# Mutations of a minibinder directed at TXN2

The target was TXN2, with the sequence: MALRQTAFKILNGKVWGQSLKCQQVVGRLHHGMQQRFIQTSLTNLDKFEVINIQDEKHFEEHVTQSKTPVVLDFHATWCGPCKLLAPRLEKVLSNHANPVNLVKVDVDKFEDLAIKYRVQGVPAIFAIKDGRVVDKFVGLKEEDIIEGFVEKLTS

The starting binder had the sequence: DEEPEFFFNYPWRLSKKEREKRRRWLRRIVEAQLNEEDRRRGLEILRRFEEEGETEEDFRELFRLFRRNQ

Modelled complex:
Amino acid sequence: MALRQTAFKILNGKVWGQSLKCQQVVGRLHHGMQQRFIQTSLTNLDKFEVINIQDEKHFEEHVTQSKTPVVLDFHATWCGPCKLLAPRLEKVLSNHANPVNLVKVDVDKFEDLAIKYRVQGVPAIFAIKDGRVVDKFVGLKEEDIIEGFVEKLTS
Amino acid sequence: DEEPEFFFNYPWRLSKKEREKRRRWLRRIVEAQLNEEDRRRGLEILRRFEEEGETEEDFRELFRLFRRNQ
Repeated sequence: MALRQTAFKILNGKVWGQSLKCQQVVGRLHHGMQQRFIQTSLTNLDKFEVINIQDEKHFEEHVTQSKTPVVLDFHATWCGPCKLLAPRLEKVLSNHANPVNLVKVDVDKFEDLAIKYRVQGVPAIFAIKDGRVVDKFVGLKEEDIIEGFVEKLTS
Repeated sequence: DEEPEFFFNYPWRLSKKEREKRRRWLRRIVEAQLNEEDRRRGLEILRRFEEEGETEEDFRELFRLFRRNQ
């Protein structure tokens, strides 16, 4: 039951890669048994989300005020490379151990946001931590470059 | 480091509507982000896109204007 919340600080070093069976609780809990890894690597039980921005409040909620790192993708319907990049981003993020949401902004609908971030070409991809840009790239990239970008964001 | 690929999207083929949207976006960037001299040049390039067609050379010049105004 309860011990779950606190115990998980202890589990931080535990192999989460392996230990994801239940949701519990402290240290190694399984589970009645031995749940020692549980929870947290299990943040992977939570899926990353792909969020298409609908209005400015939505942007503030999922980017500016986000408590977790975010990958922000400025794109346009006329941008062919954007269509190739999106599934690569989704694949990398879906396989990543820590949940990182993909937030997508259409530059034709949100011109003021694109100007604020000085987007001068698409696709433009920003790594956001604590509401601040910590890294970015422009243009189509291969998955291994994207993997490094996301790994750096979450480390 | 790299130029945005929407300038040279071979083999991506854009419809007329998509090219018009791209030109409208480029005009907004030119008007919002370039200094007065470069803005005039950028708007002239965009006028040529509409009247004469889009060329790689003009896209590269437009990109150079954006970089100079970073």

All structures and binding outcomes described here were predicted by computation, and none was measured.

1. In the model, W25→Y and F66→Y together rendered the binder far less sticky toward the target. Binder W25, in helix 2, had lain against target W78, V107, E111, A114 and V119, and binder F66, in helix 4, against target Q120. The mutant could not be placed reliably. Either new hydroxyl might have been hard to bury, but the two effects could not be separated. The starting sequence remained the working design.

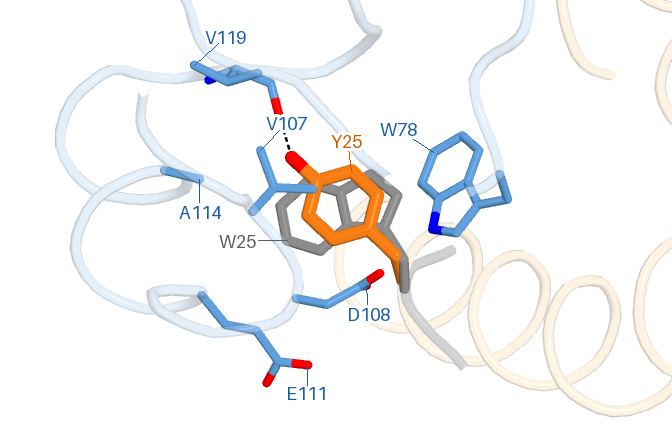
W25→Y near target W78, V107, E111 and V119, with the old side chain gray, the new one orange and target residues blue. Only one of the repeated predictions is pictured each time, with dashes for its possible hydrogen bonds; the text counts only contacts that most of the models share.

2. The mutant carrying E5→L and K21→R was predicted to bind about as strongly as the working design, and was not kept. Binder position 5, in helix 1, had no lasting contact in either form. In helix 2, the packing of K21 on target W78 gave way to a hydrogen bond from R21 to target T77 as the binder shifted, possibly an even exchange.

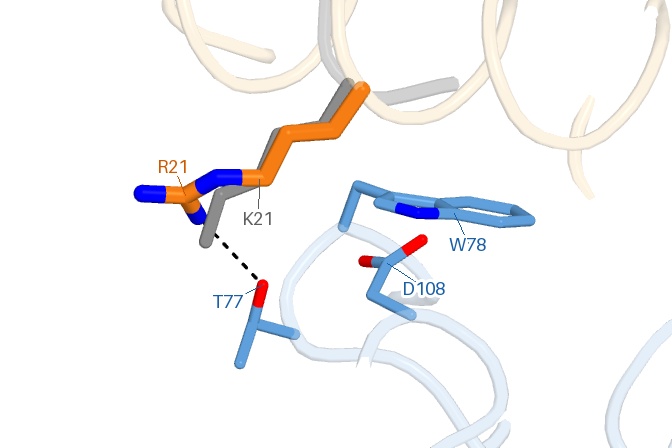
K21→R beside target T77, W78 and D108.

3. F66→W with Q70→R was computed to disfavor complex formation strongly, leaving no dependable bound structure. Binder F66 had rested on target Q120, while the terminal Q70 had only grazed target R118 and Q120. A bulkier ring may have crowded Q120, or the new arginine may have been repelled by R118.

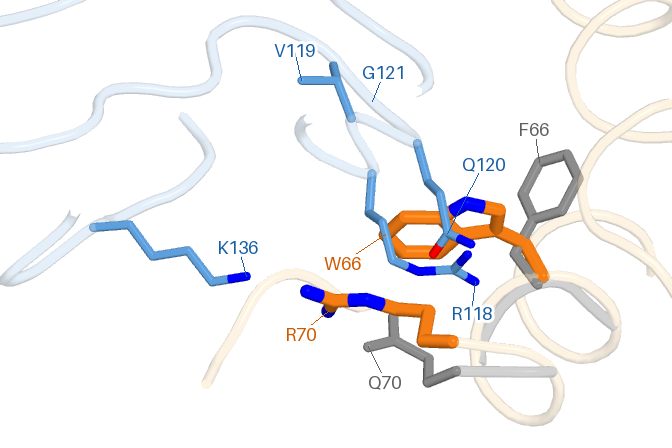
F66→W and Q70→R overlaid on the earlier pose, with target R118, V119, Q120 and K136.

4. The predictions suggested that E18→L with F66→Y left affinity far lower. Binder E18, in helix 2, had packed against target W78, and F66 against target Q120, but the mutant's contacts were too uncertain to read. Its sharing F66→Y with the first mutant cast suspicion on the tyrosine without clearing the leucine.

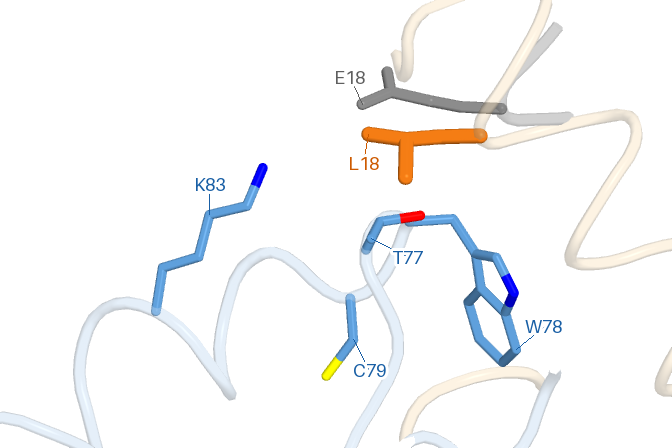
E18→L overlaid on the earlier pose, with target T77, W78, C79 and K83.

5. F6→Q made the modelled binder stickier toward the target. In helix 1, F6 had brushed target V122, and Q6 made similarly faint contact with V122, P123, G139 and L140. The binder shifted, however, so that its F7 now packed against target Q120 and G121 and formed a hydrogen bond, backbone to backbone, with V122. The benefit therefore seemed to come through this neighbor. F6→Q entered the working design.

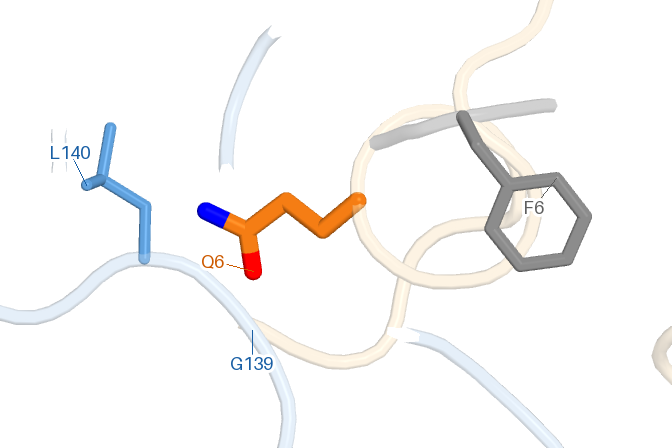
F6→Q near target G139 and L140, with the old binder overlaid on the new pose.

6. The Q33→L mutant was predicted to bind far less strongly than the working design, and had no trustworthy placement. Binder Q33, in helix 2, had leaned on target R118 and hydrogen-bonded to Q120. Leucine is similar in size but has no side-chain amide to make that bond, a plausible cause of the loss.

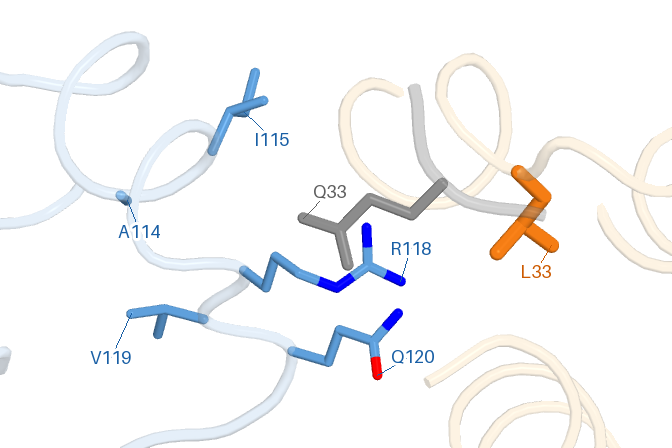
Q33→L with target I115, R118, V119 and Q120.

7. F66→Y alone was expected to disfavor complex formation greatly. Binder F66 had packed against target Q120, whereas with tyrosine no convincing complex emerged. The residues differ only by a hydroxyl, so this site probably lacked either room or a bonding partner for it. This mutation could have sufficed to explain the first and fourth mutants, leaving its companions there unjudged.

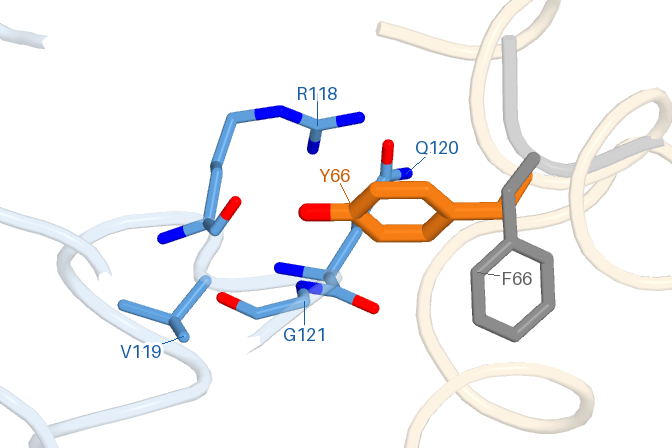
F66→Y overlaid on the earlier pose, with target R118, V119, Q120 and G121.

8. F7→M with Q33→L left the computed affinity far lower and the binder's position unresolved. Binder F7 had touched target Q120, G121 and V138 and bonded through its backbone to V122, while Q33 had engaged target R118 and Q120. Because Q33→L had already caused a large loss alone, little could be inferred about the methionine.

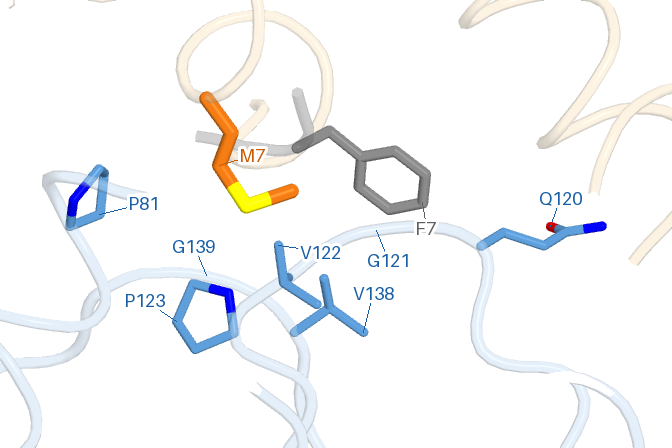
F7→M overlaid on the earlier pose, with target Q120, G121, V122 and V138.

9. F7→M with W25→F rendered the binder stickier in the prediction, and both were carried forward. Binder M7 kept the packing on target Q120 and the backbone bond to V122, but gave up G121 and V138. Binder F25 retained the tryptophan's contacts with target W78, V107 and V119 and added Q120 and G121. A smaller, wholly nonpolar ring may have suited this largely hydrophobic patch, although neither mutation could be credited separately.

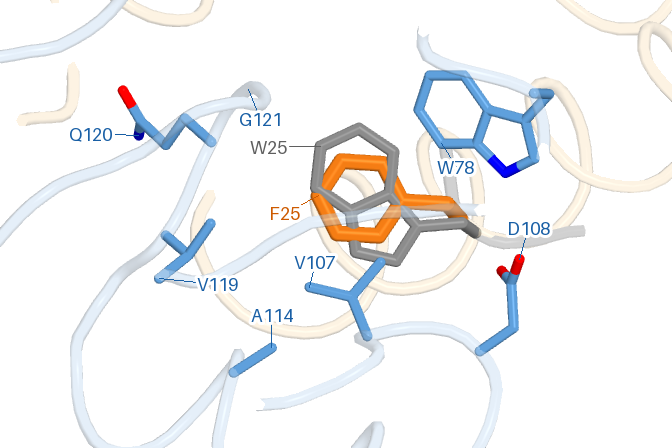
W25→F among target W78, V107, V119, Q120 and G121.

10. When binding was computed for N9→G, the mutant roughly matched the working design, which was retained. Binder N9, in a loop, had touched target C79 and P81 and hydrogen-bonded to the backbone of V122; glycine kept none of this. Meanwhile binder F25 traded target V119 and Q120 for A114, and binder Q33 gained a hydrogen bond to the V119 backbone. These adjustments may have offset the loss.

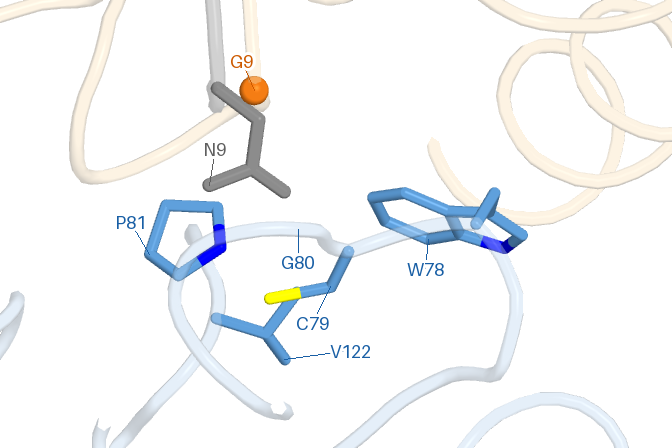
N9→G near target C79, P81 and V122.

11. Q33→M was predicted to disfavor complex formation. Methionine maintained neither the glutamine's packing on target R118 nor its hydrogen bond to Q120. The binder also moved, separating its M7 from target Q120 and its A32 from target I115, and breaking the backbone hydrogen bond between its N69 and target R118. The polar amide thus appeared to help hold the wider interface in register.

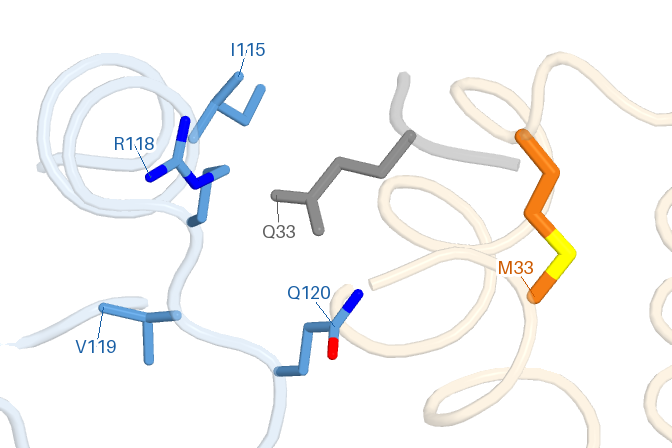
Q33→M with target I115, R118, V119 and Q120.

12. D1→S with F66→Y left the expected affinity much lower, with no reliable arrangement of the two chains. Binder D1, at the amino terminus, had formed a salt bridge with target K141, and F66 had rested on target Q120. Given the earlier cost of F66→Y alone, the worth of that salt bridge remained unknown.

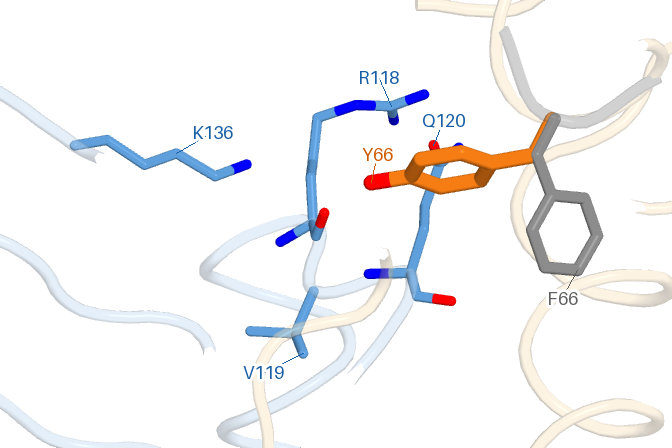
F66→Y overlaid on the earlier pose, with target R118, V119, Q120 and K136.

13. In the model, P11→G rendered the binder stickier, and it joined the working design. Neither residue at this loop position touched the target consistently, and the only change in contacts was that binder N9 no longer packed against target C79. The contacts did not explain the gain, though glycine may have let the loop relax where proline had constrained it.

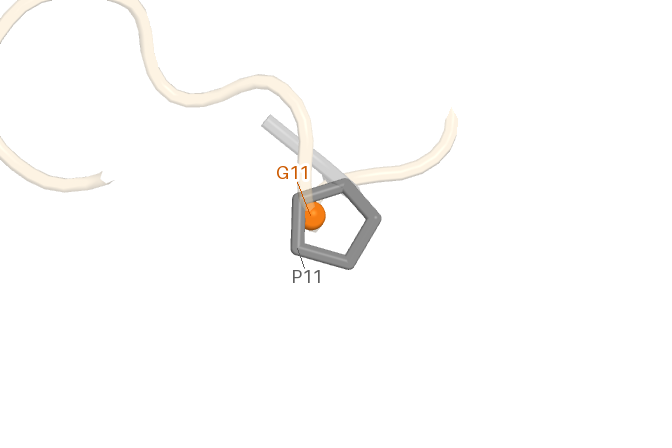
P11→G, with no target residue near enough to be drawn.

14. The R28→D mutant was computed to bind far more weakly than the working design, and could not be positioned with confidence. Binder R28, in helix 2, had packed against target E111 and formed salt bridges with E111 and D112. A short, negative side chain facing this acidic pair presumably replaced attraction with repulsion.

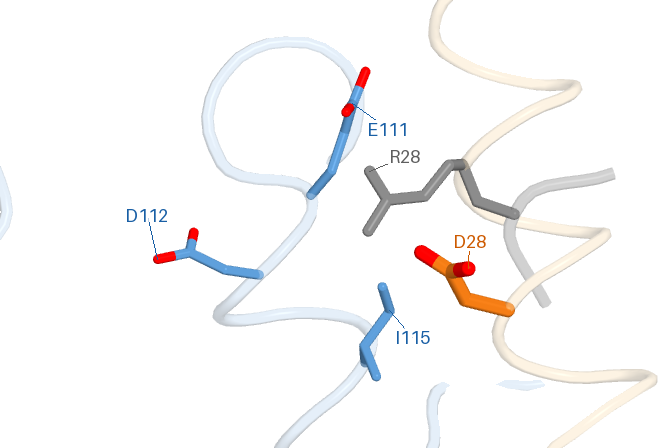
R28→D with target E111, D112 and I115.

15. A32→L was predicted to leave complex formation essentially unaffected, and was not adopted. Alanine and leucine at this helix 2 position both lay against target I115, and binder M7 gained a contact with target G121. The site seemed to accommodate extra hydrophobic bulk without rewarding it.

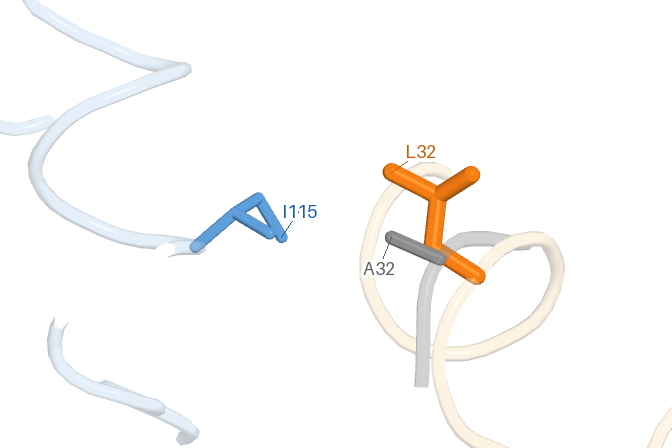
A32→L beside target I115.

16. It appeared from the model that R22→V left affinity lower. Binder R22, in helix 2, had packed against target W78; valine kept that contact and added target I10. However, the binder shifted, and its M7 lost target Q120, its N9 lost the bond to the target V122 backbone, and its W12 lost target P81. The short, branched valine may have reseated the helix at the expense of these contacts.

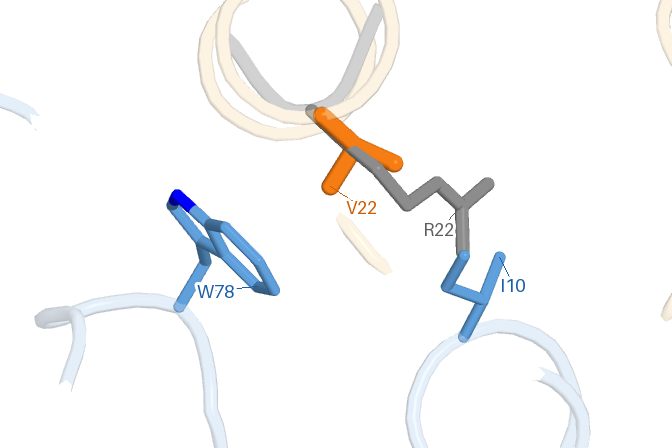
R22→V near target I10 and W78, with the old binder overlaid on the new pose.

17. E3→S rendered the modelled binder about as sticky as before, and was set aside. Neither glutamate nor serine at this loop position near the amino terminus made persistent contact with the target, consistent with the charge mattering little there.

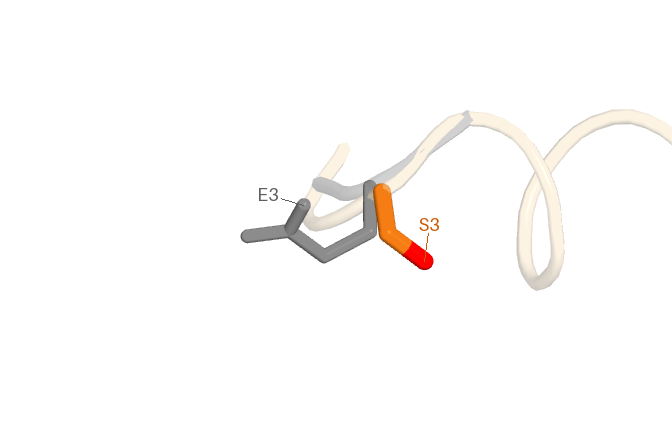
E3→S, with no target residue within drawing range.

18. The mutant combining Q33→L and F63→L was predicted to bind less strongly than the working design. Binder L33 lost the glutamine's contacts with target R118 and Q120, although binder M7 gained target G121. Position 63, in helix 4, had no stable contact before or after. The missing amide was again the likely cause. The decline was milder than for Q33→L alone, but both the background and position 63 differed.

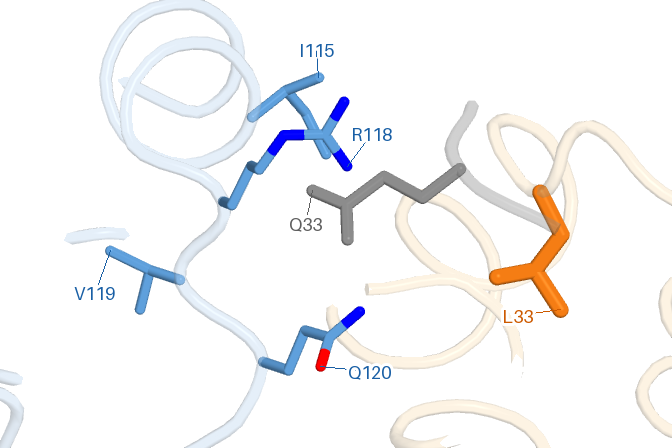
Q33→L near target I115, R118, V119 and Q120.

19. F59→Y was expected to leave complex formation about unchanged, and was not retained. Neither ring at this helix 4 position engaged the target steadily, though a backbone hydrogen bond appeared between binder F66 and target Q120. The hydroxyl was tolerated here, unlike at position 66, perhaps because it lay outside the interface.

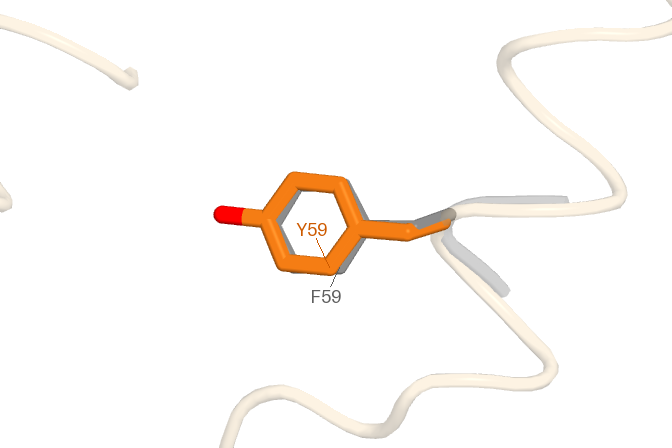
F59→Y, with no target residue close enough to appear.

The best design overall was the thirteenth mutant, which carried F6→Q, F7→M, P11→G and W25→F. It was predicted to bind far better than the starting binder, with a confidently modelled interface.

Its sequence was: DEEPEQMFNYGWRLSKKEREKRRRFLRRIVEAQLNEEDRRRGLEILRRFEEEGETEEDFRELFRLFRRNQ

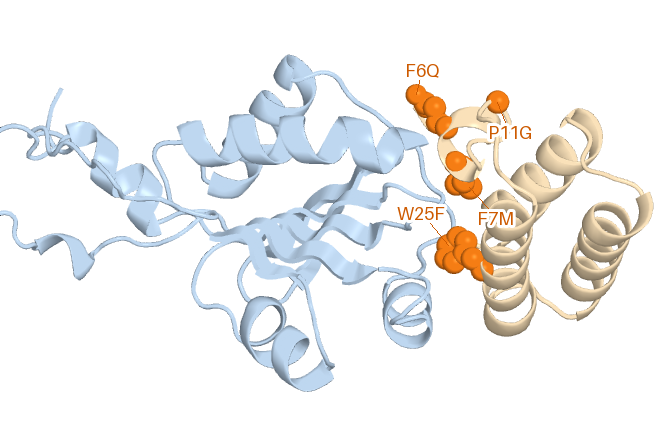
The final complex, with the target pale blue, the binder pale orange and the side chains that differ from the start as orange spheres.

Taken together, the predictions favored a binder whose helix 2 matched both the hydrophobic and the acidic surface of TXN2. Binder F25 set a nonpolar ring against target W78, V107 and V119, while binder E18, K21 and R22 also covered W78. Binder R24 formed a salt bridge with target E111, and R28 with both E111 and D112, suggesting a preference for positive side chains there. Position 32 met target I115 equally well with alanine or leucine.

Around target R118 and Q120, the predictions favored a hydrogen-bonding glutamine at binder position 33 and an unsubstituted phenyl ring at 66, accompanied by contacts from I29, N69 and Q70. Nearer the amino terminus, binder M7 lay on target Q120, N9 met target P81 and the V122 backbone, and W12 covered target G80, P81 and L84. The N9 side chain seemed dispensable, whereas glutamine at 6 and glycine at 11 appeared to help indirectly.

The changes the predictions advised against were tyrosine at binder position 66, leucine or methionine at 33, aspartate at 28 and valine at 22. Tryptophan at 66 was also suspect, though never examined alone. Mutations at positions 3, 5 and 59, which lacked steady target contacts, brought no predicted gain.